The target was thioredoxin from Gammaproteobacteria.

Target sequence: MAFARDAVAVEPEAASIAASEGWLLLEFGAPWCGHCIAAQPALQALADGQALAHVKVEDGKGRPLGRAFRVTLWPTVVLLHDGQERARVVRPRDSDDLGPLLAALARG

Starting minibinder sequence: SSEEDIKLTEEQIKELAKMIENSATWEELEKFLAKEIGEERGKKAMRKFNKFIDKEGYLGREVPEKAEEILKKAFGNS

This is the structural model for those sequences.
């Protein structure tokens, strides 16, 4: 069980993400972003339903992790396994939009 | 139409921009606006702001980088 309500206070280093083990749902956005708020129910269902570790990272000025992941639109949600990106989705509105993440999880 | 009629003063725009740059939440921005222009108009202003960003095609990081400029375009007096 790992849905994160809040963005982390200290942005993880890219090297720490690359060294992570297992599945990680990495979400980029902003707390005032309407599309980000709209995505939260589906992301919560995914993270809790698959027991995924979930890290919510604020993107913006002076925040290098979003740049390292080439984030442009919010939210961008990246699924990693052992530090390797396996899939991503941009501005998911509901669980149907999370198909690419579910497919990657199913492949292992 | 009443959502599009919402205007903010230069002082309100500057404060809102600072809040955005400092990662204020939707609720915090809405509460500030409610205090400044009333609860109903504050809710409409938040929707207008997000619709404006989307319509104009701003990338996520561009918004905090250009917050005052964007807010002047969305809410400025003319």
């Amino acid at each position: 069980m790992a849905f994160a309500r809040d963005a982390v206070a200290v942005e993880p280093e890219a090297a720490s993400i690359a060294a992570s083990e297992g599945w990680l749902l990495l979400e980029f956005g902003a707390p005032w972003c309407g599309h980000c708020i709209a995505a939260q129910p589906a992301l919560q269902a995914l993270a809790d339903g698959q027991a995924l570790a979930h890290v919510k990272v604020e993107d913006g000025k002076g925040r290098p992790l979003g740049r390292a992941f080439r984030v442009t639109l919010w939210p961008t949600v990246v699924l990693l396994h052992d530090g390797q990106e396996r899939a991503r989705v941009v501005r998911p509105r509901d669980s149907d939009d999370l198909g690419p993440l579910l497919a990657a999880l199913a492949r292992g | 139409s009443s959502e599009e009629d919402i205007k903010l003063t230069e002082e309100q725009i500057k404060e809102l921009a600072k809040m955005i740059e400092n990662s204020a939440t939707w609720e915090e921005l809405e509460k500030f606006l409610a205090k400044e222009i009333g609860e109903e108009r504050g809710k409409k202003a938040m929707r207008k702001f997000n619709k404006f960003i989307d319509k104009e095609g701003y990338l996520g990081r561009e918004v905090p980088e250009k917050a005052e400029e964007i807010l002047k375009k969305a809410f400025g007096n003319s």

All structures, and all judgments of whether a mutation raised, lowered or preserved binding, were computed rather than measured.

## Step 1: I20T

Ile20, in the binder's first helix, rested against the target's Trp32. With I20T present, the binder's predicted hold loosened, and the starting design remained the reference, the best design so far. The variant could not be placed reliably on the target. Threonine probably brought a polar hydroxyl to a spot where the indole ring favored hydrocarbon.

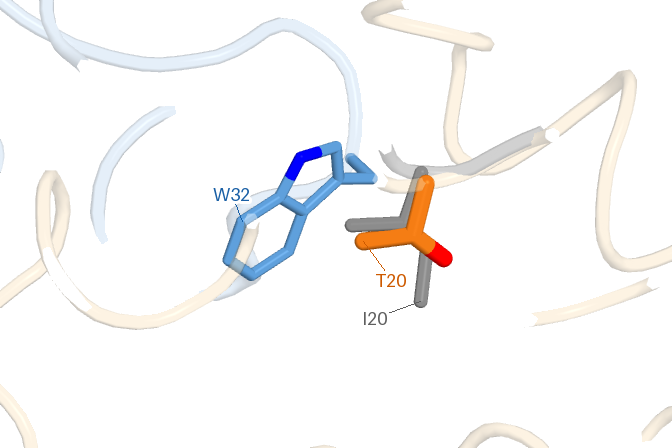
I20T beside the target's Trp32, overlaid on the reference pose, with the old side chain gray, the new one orange and the target blue. In every panel, a dashed line is a polar contact in that particular model; some don't hold up in repeat predictions, and the text doesn't count them.

## Step 2: S23M and T25Y

In a binder loop, Ser23 hydrogen-bonded to the target's Glu58 and Arg63, and Thr25 touched its Pro31. S23M and T25Y together strengthened predicted binding, and both entered the reference.

Met23 lay against the target's Ala30, Pro31, Glu58 and Arg63, while Tyr25 kept the Pro31 contact and hydrogen-bonded to the target's Asp6. The target's Trp32 gained a backbone hydrogen bond with binder Ile20 and a contact with Pro64, but lost touch with Ile53. Broader packing plausibly outweighed the loss of serine's hydrogen bonds, though neither mutation could be credited alone.

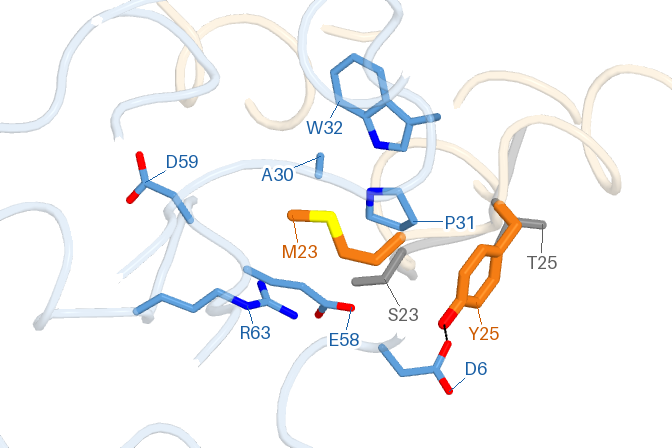
S23M and T25Y with the target's Asp6, Ala30, Pro31, Glu58 and Arg63.

## Step 3: L29M

Leu29, in the binder's second helix, also bordered the target's Trp32. The predicted consequence of L29M was greatly weakened binding, and leucine stayed. No dependable complex emerged. Both side chains are hydrophobic, so leucine's compact, branched shape may have fitted the ring better than a flexible, linear chain.

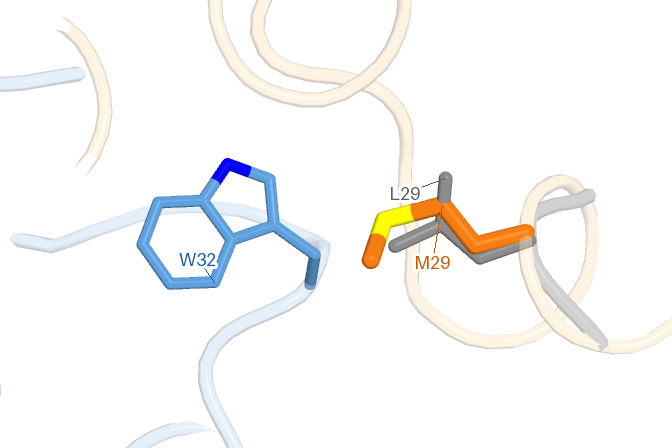
L29M beside the target's Trp32, overlaid on the reference pose.

## Step 4: I20L and D54T

The binder's Ile20 met the target's Trp32 through packing and a backbone hydrogen bond, and Asp54, in the third helix, formed a salt bridge with the target's Arg91. Carrying I20L and D54T, the binder was severely impaired in predicted binding relative to the reference, which stood. Its placement became uncertain. Neutral threonine could not preserve the salt bridge, and leucine shifted the branch point beside the indole; either might have been responsible.

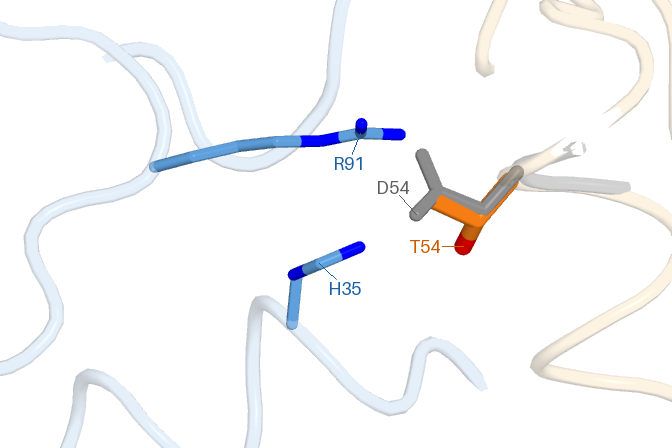
D54T near the target's His35 and Arg91, overlaid on the reference pose.

## Step 5: M23Y and P64M

The binder's Met23 spanned the target's Ala30, Pro31, Glu58 and Arg63, while Pro64, in the fourth helix, touched the target's Trp32 and Trp74. The computed verdict on M23Y with P64M was sharply reduced binding, and neither was kept. The new contacts could not be established. A rigid tyrosine ring may have fitted less readily than methionine, or a long replacement for proline may have crowded the tryptophans.

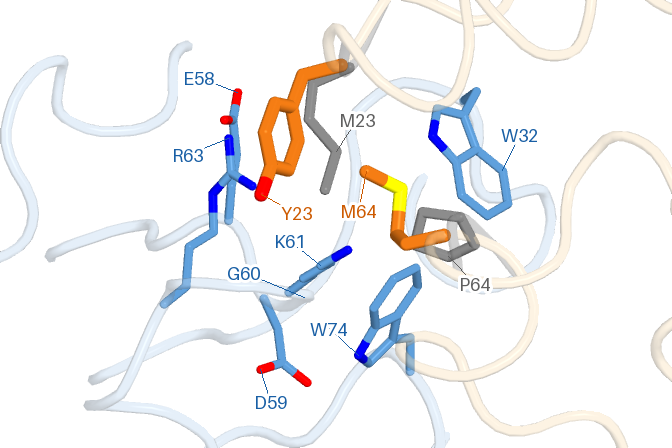
M23Y and P64M among the target's Trp32, Glu58, Arg63 and Trp74, overlaid on the reference pose.

## Step 6: M23G and L59H

The binder's Met23 was changed again, this time with Leu59, a loop residue lying against the target's Thr72. With M23G and L59H present, the modelled hold loosened greatly, and the reference stood. No clear binding geometry was found. Glycine removed the side chain that had covered the target's Pro31 and its neighbors, a likely cost, although histidine's share was unknown.

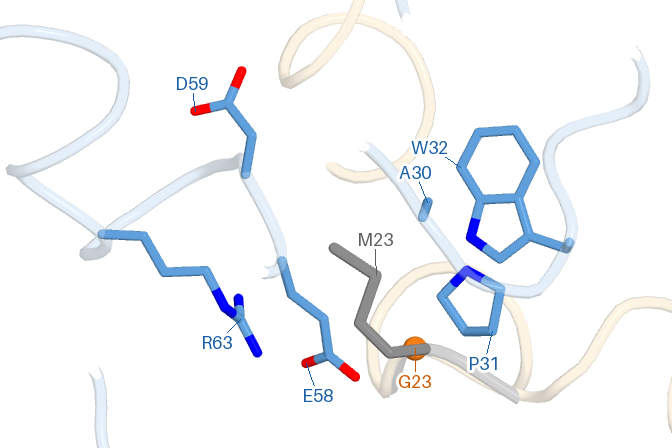
M23G near the target's Ala30, Pro31, Glu58 and Arg63, overlaid on the reference pose.

## Step 7: M23H and D54R

The binder's Met23 covered the patch around the target's Pro31, and Asp54 paired with the target's Arg91. M23H and D54R weakened predicted binding drastically and were discarded. The model gave no trustworthy arrangement. Arginine would have faced another positive charge, and histidine was shorter and more polar than methionine, so both were plausible causes.

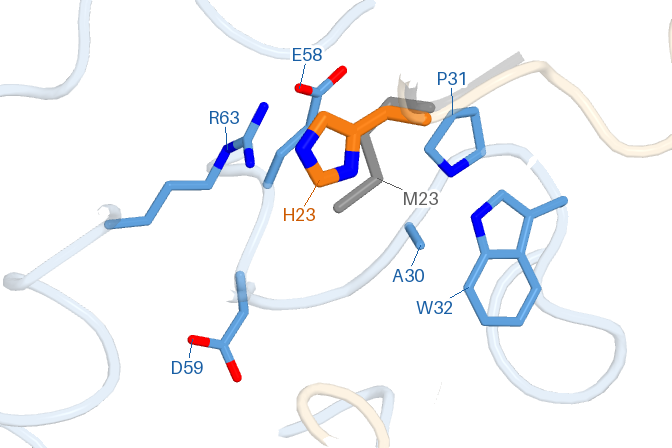
M23H near the target's Ala30, Pro31, Glu58 and Arg63, overlaid on the reference pose.

## Step 8: W26L and G60W

Trp26, in the binder's second helix, touched the target's Trp32, Gly34 and Ile37 and shared a main-chain hydrogen bond with its Pro31. Binder Gly60, in the fourth helix, made a similar bond with the target's Thr72. The expected consequence of W26L with G60W was much weaker binding, and both were dropped.

The complex was poorly defined. Leucine offered less surface than tryptophan, and a bulky ring at position 60 could have kept the backbones apart.

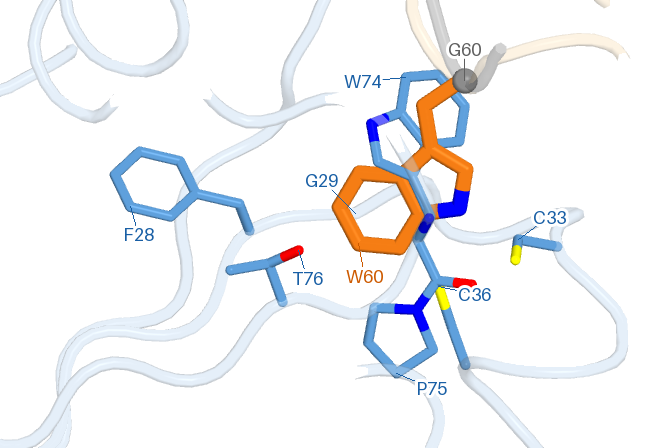
G60W near the target's Cys33, Cys36, Trp74 and Pro75, overlaid on the reference pose.

## Step 9: I20T and M23E

The binder's Ile20 adjoined the target's Trp32, and Met23 reached the target's Glu58 and Arg63. Carrying I20T and M23E, the binder fell far below the reference in predicted binding and was set aside. It had no reliable position on the target. I20T had already been unfavorable alone, and glutamate may have added repulsion from Glu58 despite the nearby Arg63.

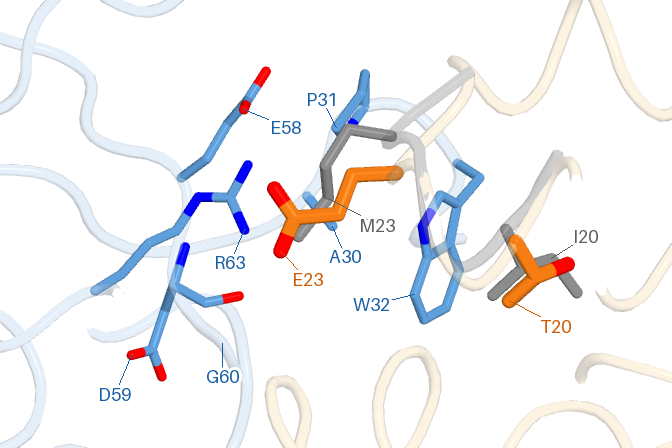
I20T and M23E with the target's Pro31, Trp32, Glu58 and Arg63, overlaid on the reference pose.

## Step 10: I20V

This mutation trimmed one carbon from the binder's Ile20, beside the target's Trp32. The computed verdict on I20V was greatly improved binding, and it joined the reference.

Val20 kept both the packing and the backbone hydrogen bond to Trp32, so the contacts did not explain the gain. Valine may simply have fitted with less strain. It has nearly the shape of threonine, suggesting that polarity had been the trouble with I20T.

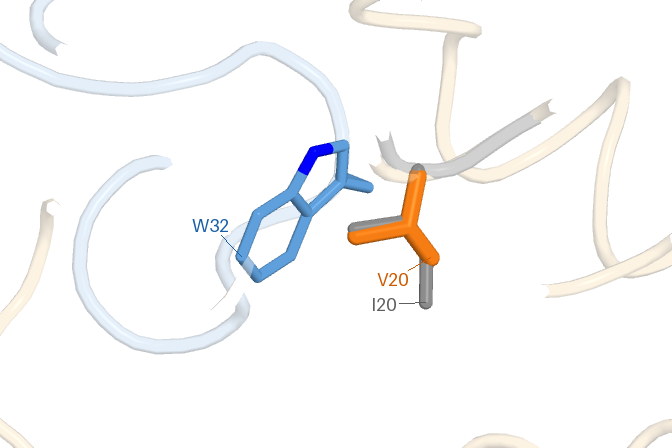
I20V beside the target's Trp32.

## Step 11: L59M

The binder's Leu59 leaned on the target's Thr72. Once L59M was present, the predicted hold loosened markedly, and leucine was retained. No credible bound structure resulted, and the original contact offered little explanation for so large an effect from a conservative mutation.

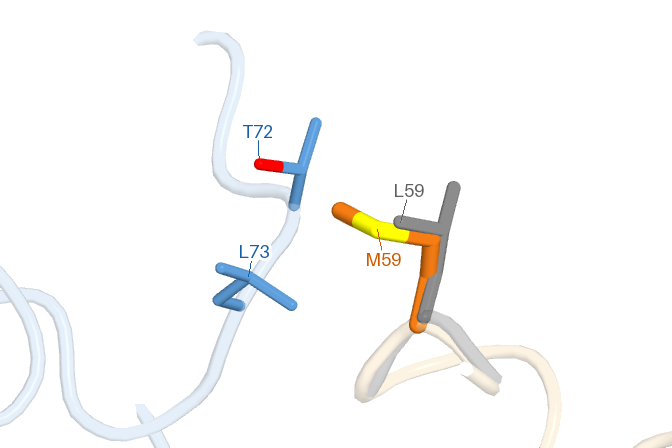
L59M near the target's Thr72 and Leu73, overlaid on the reference pose.

## Step 12: V20I and L59Y

The binder's Val20 and Leu59 touched the target's Trp32 and Thr72, respectively. V20I with L59Y weakened modelled binding severely, leaving the reference as it was. The variant could not be positioned with confidence. Restoring isoleucine presumably gave up the earlier gain, but the step 2 design had formed a defined complex with Ile20, which implicated the tyrosine too.

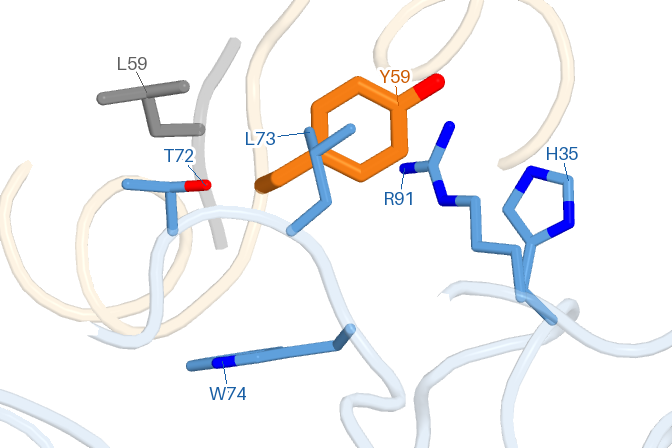
L59Y near the target's His35, Thr72, Leu73 and Arg91, overlaid on the reference pose.

## Step 13: R61Y and E65Q

In the binder's fourth helix, Arg61 lay against the target's Gly60 and like-charged Arg67, while Glu65 touched the target's Lys61. The predicted consequence of R61Y with E65Q was stronger binding, and both were carried forward.

Tyr61 rested on Arg67, and Gln65 maintained the Lys61 contact. Replacing a repelling charge with an aromatic ring, a good partner for arginine, was a plausible reason, but neither mutation was tested separately.

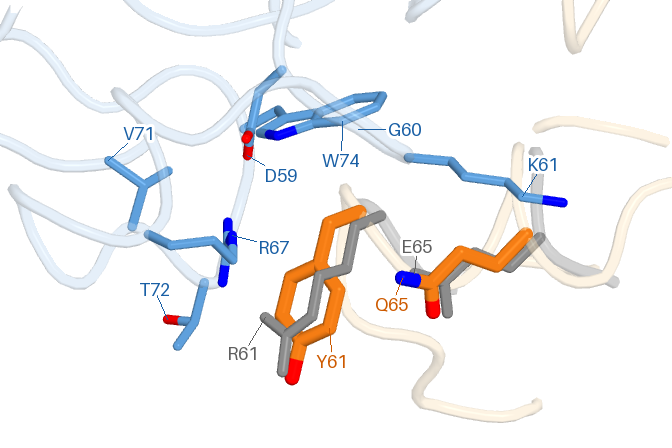
R61Y and E65Q with the target's Gly60, Lys61 and Arg67.

## Step 14: Y25W and Q65K

The binder's Tyr25 hydrogen-bonded to the target's Asp6 and covered its Pro31, while Gln65 met the target's Lys61. Carrying Y25W and Q65K, the binder was heavily impaired in predicted binding, and the reference stood.

Trp25 still touched Pro31 but lost the hydrogen bond, and Lys65 made no lasting contact with the target. The missing hydroxyl, repulsion between the lysines, or both could have accounted for the decline.

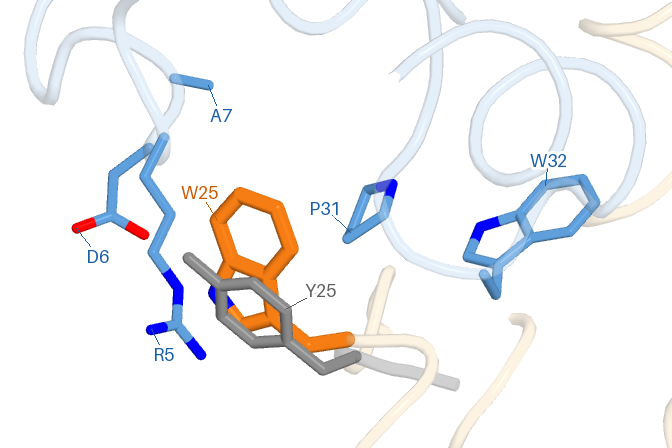
Y25W near the target's Asp6 and Pro31.

## Step 15: E21R

Glu21, in the binder's first helix, only grazed the target's Arg63. The computed verdict on E21R was essentially unchanged binding, and it was not adopted.

Arg21 found no steady partner, suggesting a peripheral position. Binder Tyr61 gained contacts with the target's Gly60 and Thr72 and a main-chain hydrogen bond with its Lys61, without evident net benefit.

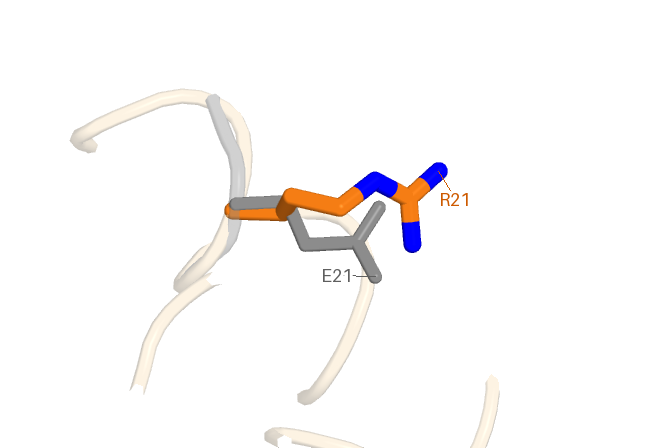
E21R, with no target residue near enough to be drawn.

## Step 16: F49Y and Y61F

Phe49, in the binder's third helix, flanked the target's Trp32, and Tyr61 lay on the target's Arg67. With F49Y and Y61F present, the expected hold became far looser, and neither was kept. The bound arrangement was unresolved. A hydroxyl added beside Trp32 may have been costly to bury, or the one removed near Arg67 may have mattered.

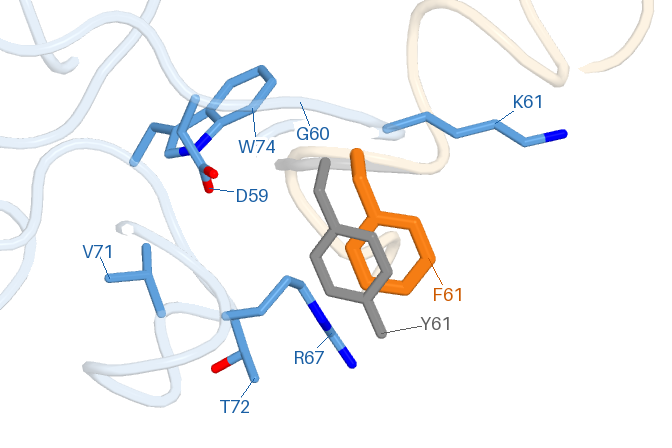
Y61F near the target's Gly60, Arg67 and Thr72, overlaid on the reference pose.

## Step 17: L59Q

A polar amide replaced the binder's Leu59, next to the target's Thr72. L59Q left predicted binding about as it was, and the reference kept leucine. Gln59 preserved the Thr72 contact. The position evidently did not require a hydrophobic residue, though why glutamine was tolerated and methionine was not remained unclear.

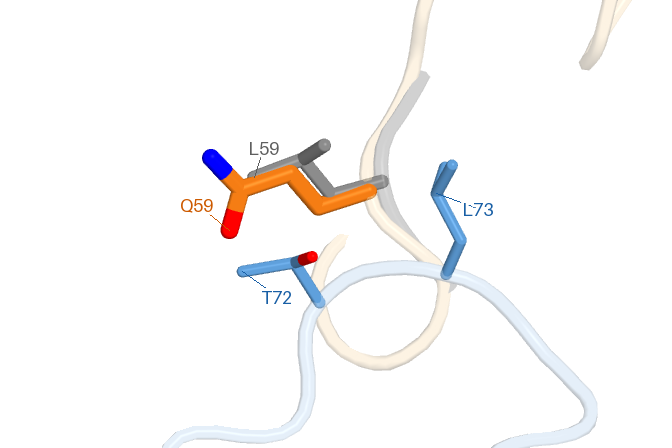
L59Q near the target's Thr72 and Leu73.

## Step 18: A24F and P64L

Ala24, in a binder loop, lightly brushed the target's Pro31 and Trp32, while Pro64 sat against the target's Trp32 and Trp74. The modelled consequence of A24F with P64L was far weaker binding, and both were rejected.

Phe24 remained only marginally in contact. Leu64 touched both tryptophans and the target's Gly60, but binder Gln65 lost the target's Lys61. The added bulk may have shifted the fourth helix, though the cost could not be assigned to either mutation.

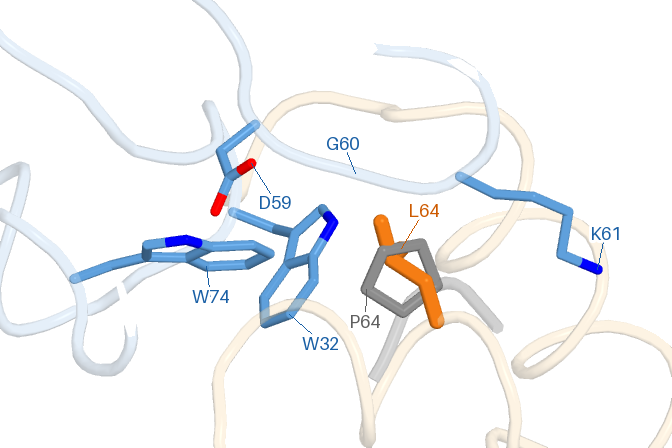
P64L among the target's Trp32, Gly60, Lys61 and Trp74.

## The final design and the target's preferences

The best design was that of step 13, carrying I20V, S23M, T25Y, R61Y and E65Q. It was predicted to bind far better than the starting design, with a confidently modelled interface.

Final sequence: SSEEDIKLTEEQIKELAKMVENMAYWEELEKFLAKEIGEERGKKAMRKFNKFIDKEGYLGYEVPQKAEEILKKAFGNS

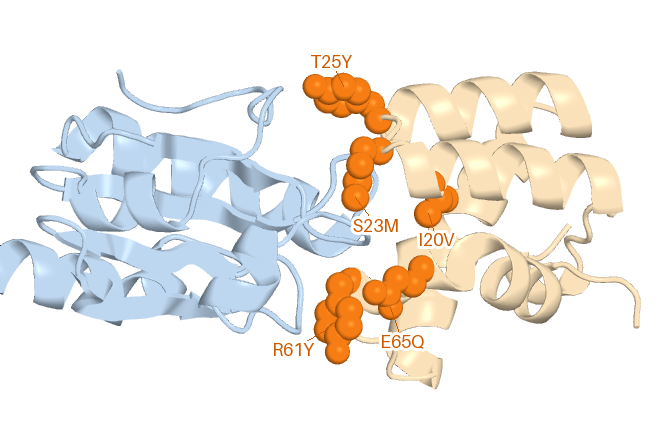
The final complex, with the target pale blue, the binder pale orange and side chains that differ from the start as orange spheres.

The predictions favored a closely fitted, nonpolar surround for the target's Trp32, built from the binder's Val20, Trp26, Leu29, Phe49, Val63 and Pro64. Single mutations supported valine over isoleucine or threonine at position 20, and leucine over methionine at 29. Hydrogen bonds from binder Trp26, Asn50 and Gly60 to the target's backbone framed this core.

Around it, the predictions favored the binder's flexible Met23 together with Tyr25, covering the target's Pro31 and reaching its Asp6, and uncharged Tyr61 together with Gln65, facing the target's Arg67 and Lys61. The binder's acidic Asp54 engaged the target's Arg91 and His35, and binder position 59 accepted leucine or glutamine.

They disfavored added polarity beside the target's Trp32, and methionine or tyrosine at binder position 59. Less certainly, because the mutations came in pairs, they also disfavored extra bulk at binder positions 60 and 64, and positive charges opposite the target's basic residues.